Designing a minibinder against bacterial ribosomal protein bL27

The target is the bacterial large ribosomal subunit protein bL27.

Target sequence: MLLIKKINLQFFASKKGVGSTKNGRDSNPKYLGAKKSDGEFAKSGQIIYRQRGTKIYPGKNVGLGRDHTLFAKIDGIVKFTKFGDNKTKVSVIAK

Starting binder sequence: SEARRRAEKEYMLMKLIVIASELFEDDEIIDEIELELEKIKDAVDNAAQFEYYGSQLIARYLAAQ

Modelled complex:
């Protein structure tokens, strides 16, 4: 049962035309989330976090895209910290 | 709707934090601005009001430099 279900999901994902009709700004769920981990090196311009809303906030040296994407403005080490009332921000610390 | 207005204010908060992080080097000042921006966000009705009062707050910090 589980294997058949996985095959059906894979089949839908590979259908021609499905991806080409995606007209939302938001990424497909499979593209969301952390693209760099805490402590990982990021180059200027690299994406750190893809999100649909305000889950993670931009800190120092982190840019904000119109789709809420967070990206490194400089080369450096990614650092996730808490701030405010249960909010998380991500910064890039120059090395 | 209220949910939409809240989401727009949260996005404005993200933008104002980016601006503050670009303008100030001192982490303590940035942290203080973040706390004050959260208070303003909760006191205003919409993102336009938040932008106005949030920018005014940041300008006051710049003037105190």
């Amino acid at each position: 049962m589980l294997l058949i279900k996985k095959i059906n999901l894979q089949f839908f994902a590979s259908k021609k035309g499905v991806g080409s009709t995606k007209n939302g700004r938001d990424s497909n769920p499979k593209y969301l989330g952390a693209k760099k981990s805490d402590g990982e090196f990021a180059k200027s311009g690299q994406i750190i976090y893809r999100q649909r809303g305000t889950k993670i906030y931009p800190g120092k040296n982190v840019g904000l895209g119109r789709d809420h994407t967070l990206f490194a403005k400089i080369d450096g080490i990614v650092k996730f910290t808490k701030f405010g009332d249960n909010k998380t921000k991500v910064s890039v610390i120059a090395k | 709707s209220e949910a939409r207005r809240r989401a727009e204010k949260e996005y404005m908060l993200m933008k104002l934090i980016v601006i503050a992080s670009e303008l100030f080097e001192d982490d303590e000042i940035i942290d203080e601005i973040e706390l004050e921006l959260e208070k303003i966000k909760d006191a205003v009705d919409n993102a336009a009001q938040f932008e106005y009062y949030g920018s005014q707050l940041i300008a006051r910090y710049l003037a105190a430099q």

Every structure and effect described here comes from a computed prediction of the interface, not from measurement.

1. Replacing I with V at binder position 17 is predicted to be deleterious. In the starting design, I17 on helix 1 rests against the target's F83. Valine keeps the branched, nonpolar character but is a carbon shorter, so it may fill this space less well. The variant cannot be placed reliably on the target, and I17 stays.

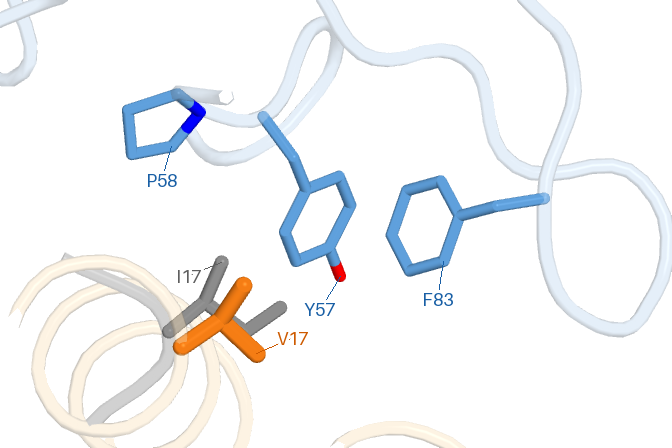
I to V at position 17, overlaid on the earlier pose, with the old side chain gray, the new one orange and target residues Y57, P58 and F83 blue. Here and below, any dashes link polar atoms that lie close in one sampled model; the description keeps to bonds found in a majority of the models.

2. With M to L at position 14, the design ranks worse. M14, on helix 1, nestles among the target's T54, Y57, P58 and L64. The variant's binding mode is uncertain, but a flexible, unbranched methionine plausibly fits these surroundings in a way that leucine cannot.

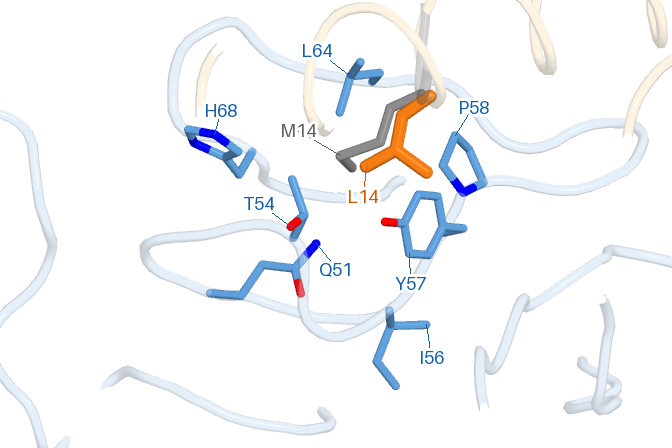
M to L at position 14, overlaid on the earlier pose, among target residues including T54, Y57, P58 and L64.

3. E to F at position 25 brings a predicted loss. This binder loop residue hydrogen bonds to the target's K60 through its backbone, which phenylalanine could in principle also do. With no dependable structure for the new complex, the contacts leave the loss unexplained.

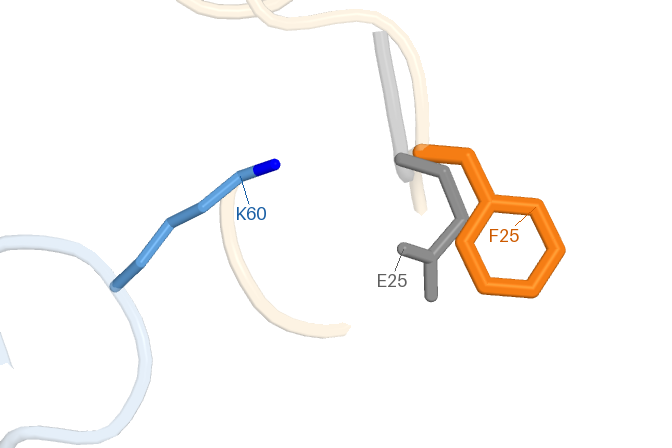
E to F at position 25, overlaid on the earlier pose, beside target K60.

4. M to A at position 12 is predicted to be beneficial, and this variant becomes the best design so far. Neither side chain at this helix 1 position makes a lasting contact with the target. Any benefit is presumably indirect, perhaps through alanine's strong preference for helices.

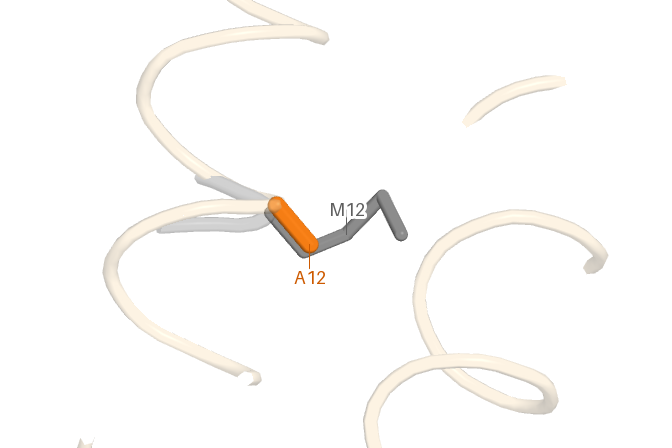
M to A at position 12, with no target residue near enough to draw.

5. On the design carrying A12, K to L at position 15 ranks worse. K15, on helix 1, only grazes the target's L64. A nonpolar neighbor might seem to suit leucine, yet the variant has no well-defined placement, and so faint an original contact does not explain why.

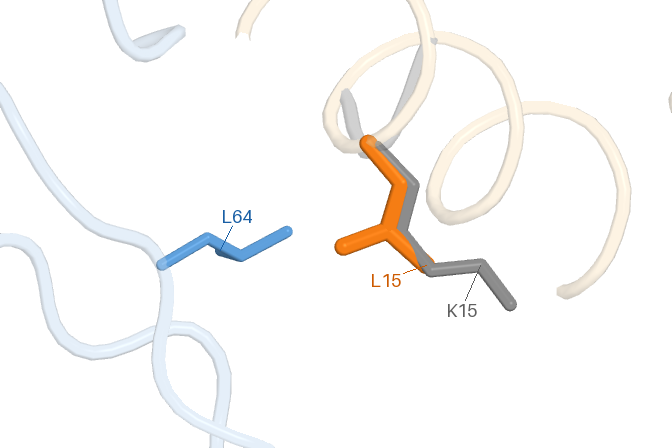
K to L at position 15, overlaid on the earlier pose, near target L64.

6. This trial combines I to S at position 17 with F to L at position 50, for a large predicted loss. Serine removes the nonpolar bulk that meets the target's F83, while the binder's F50, on helix 3, has no persistent target contact. The modelled complex is unreliable, and this trial alone cannot apportion the loss.

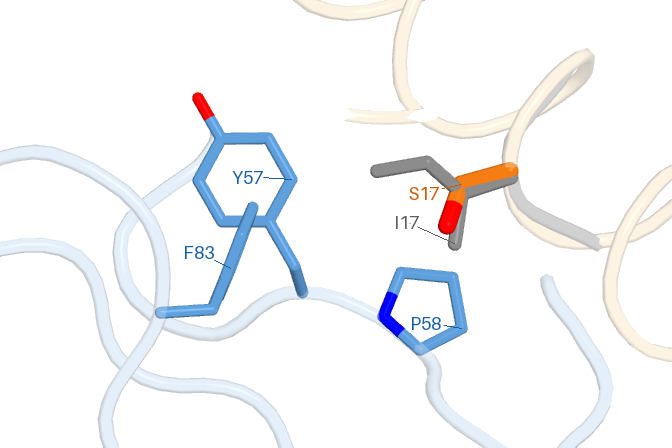
I to S at position 17, overlaid on the earlier pose, with target Y57, P58 and F83.

7. K to W at position 15 is predicted to destabilize the complex. Lysine's glancing contact with the target's L64 gives way to an uncertain binding mode. Since leucine and tryptophan both rank below lysine, the position may prefer a charged or polar residue.

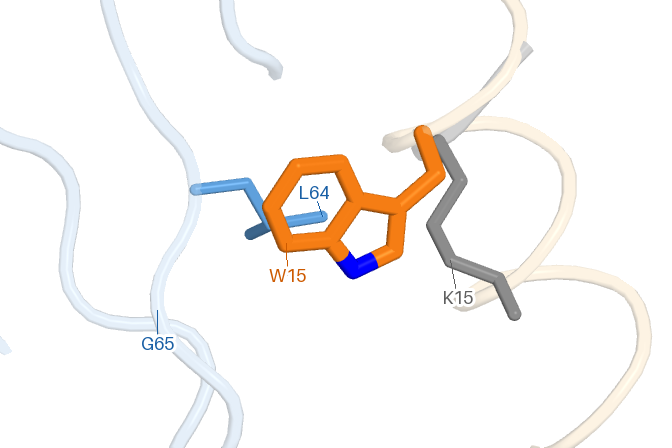
K to W at position 15, overlaid on the earlier pose, near target L64 and G65.

8. A to E at position 48 is predicted to be neutral and is not carried forward. Neither residue at this helix 3 site engages the target consistently. Elsewhere, the binder's L62 picks up a contact with the target's L3, without evident benefit.

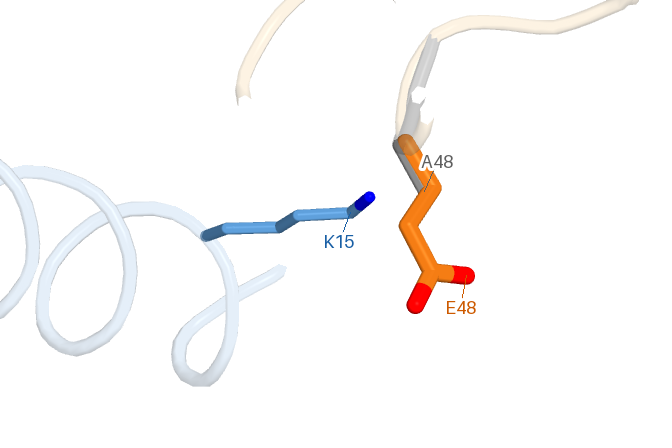
A to E at position 48 near target K15, with the old binder overlaid on the new pose.

9. Made alone, I to S at position 17 ranks far worse. The original packing against the target's F83 is replaced by no trustworthy arrangement, so serine is enough to produce a loss like that in trial 6. Isoleucine, valine and serine rank in that order, suggesting that this site needs sufficient nonpolar bulk.

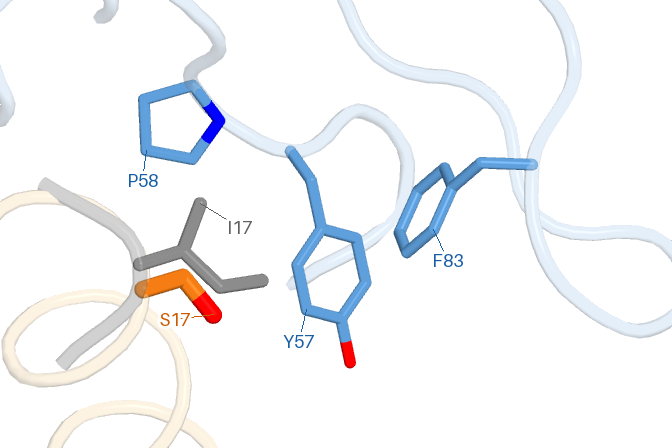
I to S at position 17, with target Y57, P58 and F83.

10. M to R at position 14 is predicted to be strongly deleterious. Arginine is long and flexible like methionine, but it would bring a charge into the largely nonpolar patch formed by the target's T54, Y57, P58 and L64. Its own contacts cannot be assigned reliably. Taken with trial 2, this suggests that both shape and polarity matter here.

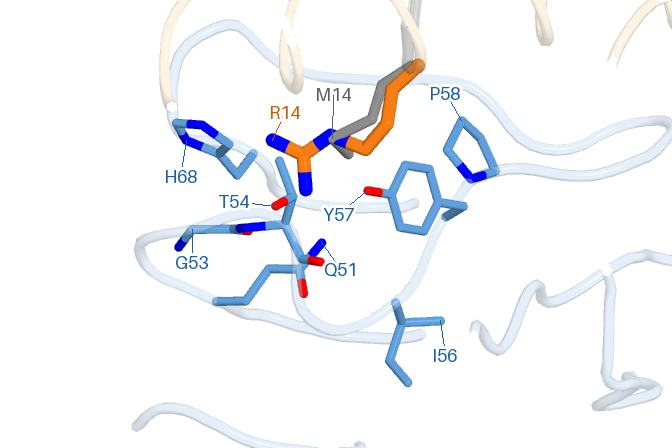
M to R at position 14, overlaid on the earlier pose, among target residues including T54, Y57 and P58.

11. A large predicted loss follows E to L at position 10. On helix 1, E10 lies against the target's T54, hydrogen bonds to Y57 and forms a salt bridge with K87. Leucine can supply neither polar interaction, which may be why the variant finds no convincing position on the target.

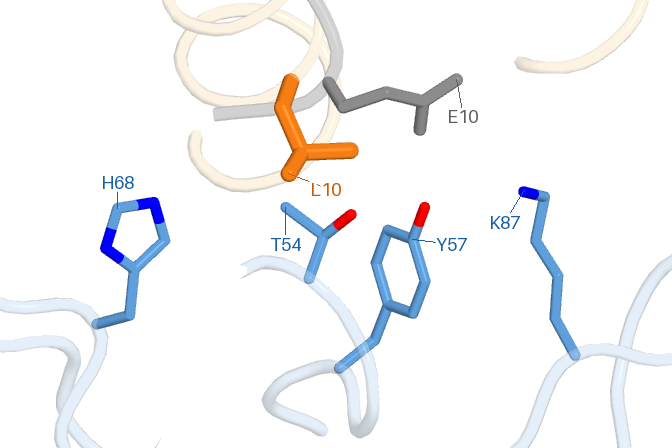
E to L at position 10, overlaid on the earlier pose, with target T54, Y57, H68 and K87.

12. E to I at position 34 gives a large predicted gain and joins A12 in the best design so far. On helix 2, E34 touches the target's F83 and pairs with its K89. Isoleucine gives up the salt bridge and lies against both Y57 and F83, whose aromatic rings probably suit a nonpolar partner better. The binder also shifts: its I17 now meets target Y57 and P58, and its S21 meets target G59. Binder E10 loses its contacts with T54, Y57 and K87, so interactions that seem important in one pose can be dispensable in another.

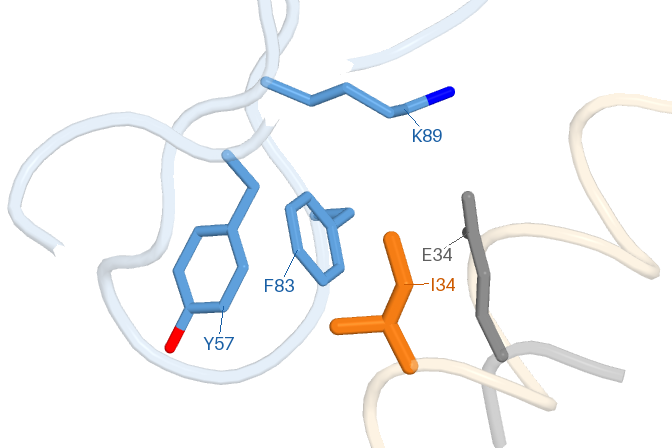
E to I at position 34, with target Y57, F83 and K89.

13. I to W at position 17 is predicted to destabilize the complex greatly. Tryptophan keeps isoleucine's contacts with the target's Y57 and P58 and also reaches G59, F83 and K89. However, the binder moves. Although its M14 gains contact with target Y57, its Y11 loses both the packing with L64 and a hydrogen bond to the G65 backbone, and its S21 leaves G59. The large ring appears to make room at the expense of the rest of helix 1.

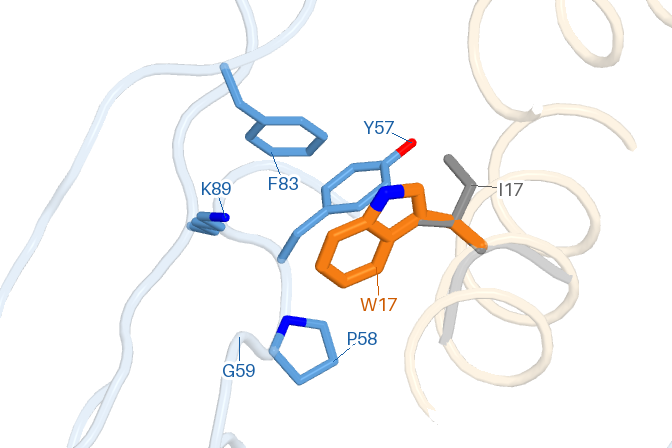
I to W at position 17, with target Y57, P58, G59, F83 and K89 and the old binder overlaid on the new pose.

14. E to M at position 25 leaves the ranking essentially unchanged, and E25 is retained. In the best design so far, this loop glutamate forms a salt bridge with the target's K60, which methionine merely brushes. That charge pair therefore seems to contribute little.

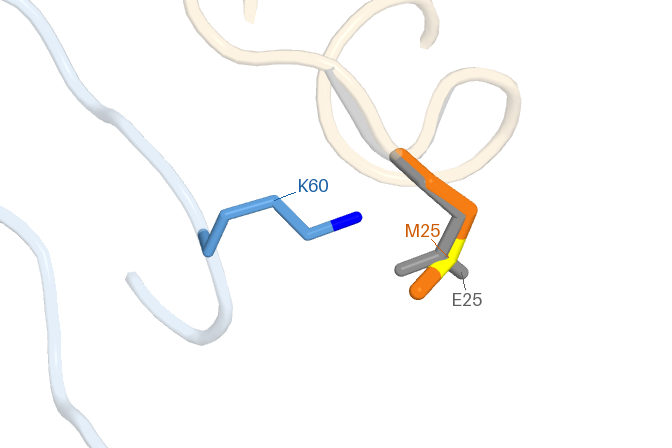
E to M at position 25 beside target K60, with the old binder overlaid on the new pose.

15. Together, E to Q at position 22 and I to M at position 34 rank far worse. On helix 1, uncharged Q22 loses the salt bridge to the target's K73 and hardly reaches it. M34 still meets target Y57 and F83 and adds K89. Elsewhere, binder K15 and E38 gain packing with target F11 and K87, respectively, while binder S21 leaves G59 and D27 loses a salt bridge with K89. The missing charge, the change from a branched side chain, or both could be responsible.

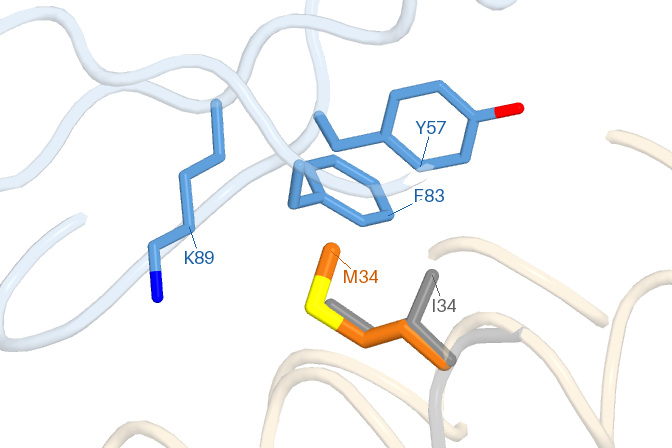
I to M at position 34, with target Y57, F83 and K89 and the old binder overlaid on the new pose.

16. L to I at position 35 and E to I at position 38 are jointly predicted to stabilize the complex, and both helix 2 replacements enter the best design so far. L35 contacts the target's F83, G84 and K87, whereas I35 keeps only F83. I38 gives up glutamate's hydrogen bond to target Y57 and salt bridge with K87, but packs against both residues. A longer nonpolar face beside I34 may suit the aromatic patch, though neither replacement can be credited separately.

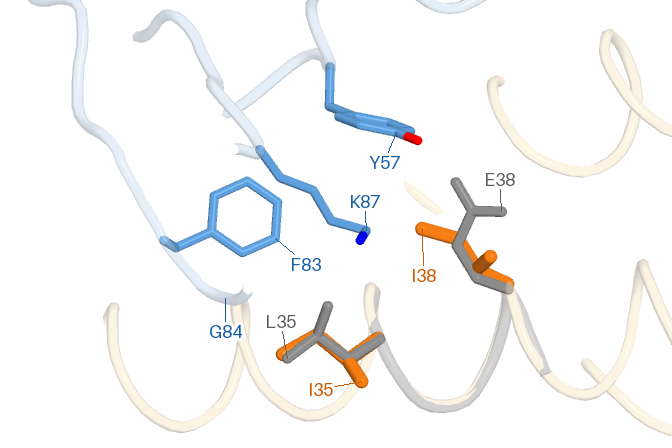
L to I at position 35 and E to I at position 38, with target Y57, F83, G84 and K87 and the old binder overlaid on the new pose.

17. D to Q at position 27 is predicted to be deleterious. D27, early in helix 2, now only skims the target's K60 and K89. Glutamine makes a hydrogen bond to K89, but binder S21 loses its hydrogen bond to the target's P58 backbone and its contact with G59, and binder I30 parts from K60. These losses, perhaps with the removal of a negative charge near the lysines, seem to outweigh the new bond.

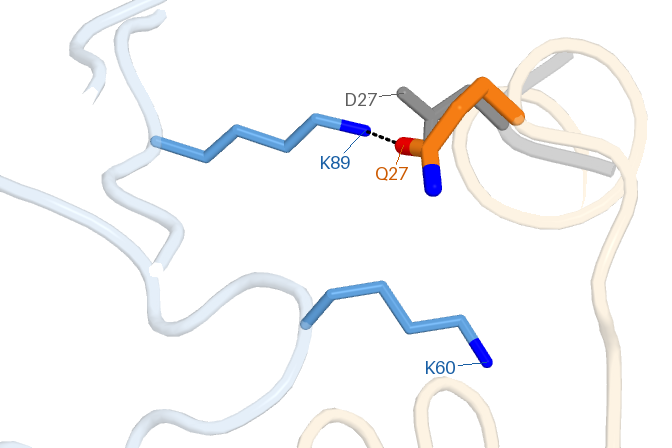
D to Q at position 27, with target K60 and K89.

18. With D to W at position 31, the design ranks far worse. D31, on helix 2, sits against the target's F83 and forms a salt bridge with K89. Tryptophan removes the charge and adds considerable bulk. Either could matter, and the predicted complex is too uncertain to tell which.

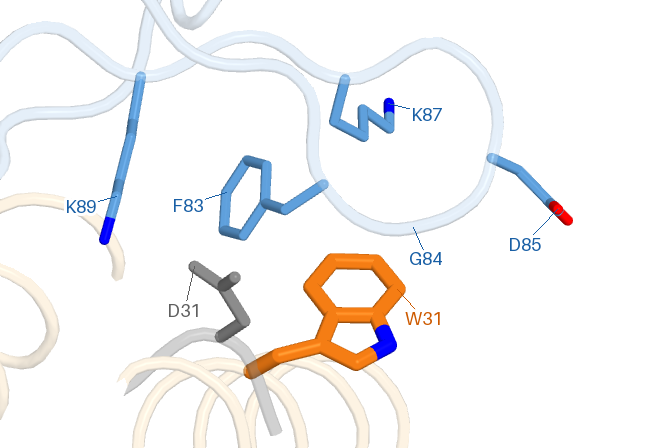
D to W at position 31, with target F83, G84, D85, K87 and K89.

The best design overall comes from trial 16. It carries M to A at position 12, E to I at position 34, L to I at position 35 and E to I at position 38. It ranks far better than the start, and its interface is predicted with confidence.

Final binder sequence: SEARRRAEKEYALMKLIVIASELFEDDEIIDEIIIELIKIKDAVDNAAQFEYYGSQLIARYLAAQ

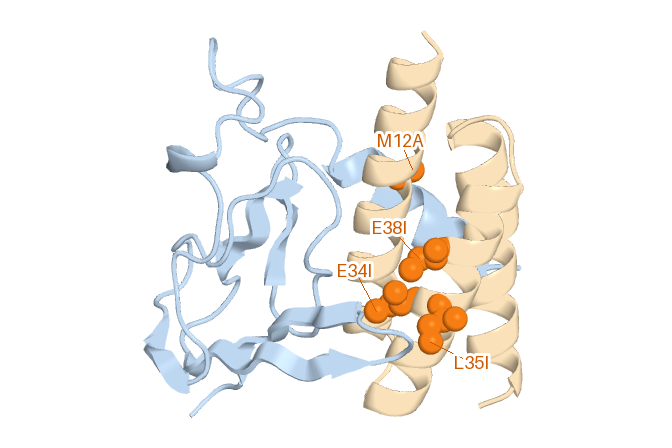
The final complex, with the target pale blue, the binder pale orange and the side chains that differ from the start as orange spheres.

The predictions favor a nonpolar center built from helices 1 and 2. On helix 1, they favor flexible methionine at position 14, against the target's T54, P58 and L64, and medium-sized isoleucine at position 17, against Y57 and P58. Binder V18 also covers P58, while Y11 lies along target L64, G65, R66 and H68 and hydrogen bonds to the G65 backbone. On helix 2, isoleucines at positions 34, 35 and 38 cover the target's Y57 and F83, with the clearest evidence at position 34.

Around this center, the favored design keeps polar partners. Its acidic E22 and D31 pair with target K73 and K89, respectively, and its small S21 hydrogen bonds to the P58 backbone. Binder K15 and D27 are preferred to the replacements tried, despite their faint contacts.

The predictions disfavor shrinking or greatly enlarging position 17, placing leucine or arginine at 14, and adding aromatic bulk at 15, 25 or 31. They support trading a salt bridge for nonpolar packing where helix 2 faces the target's Y57, but not gaining local contacts at the cost of those elsewhere in the interface.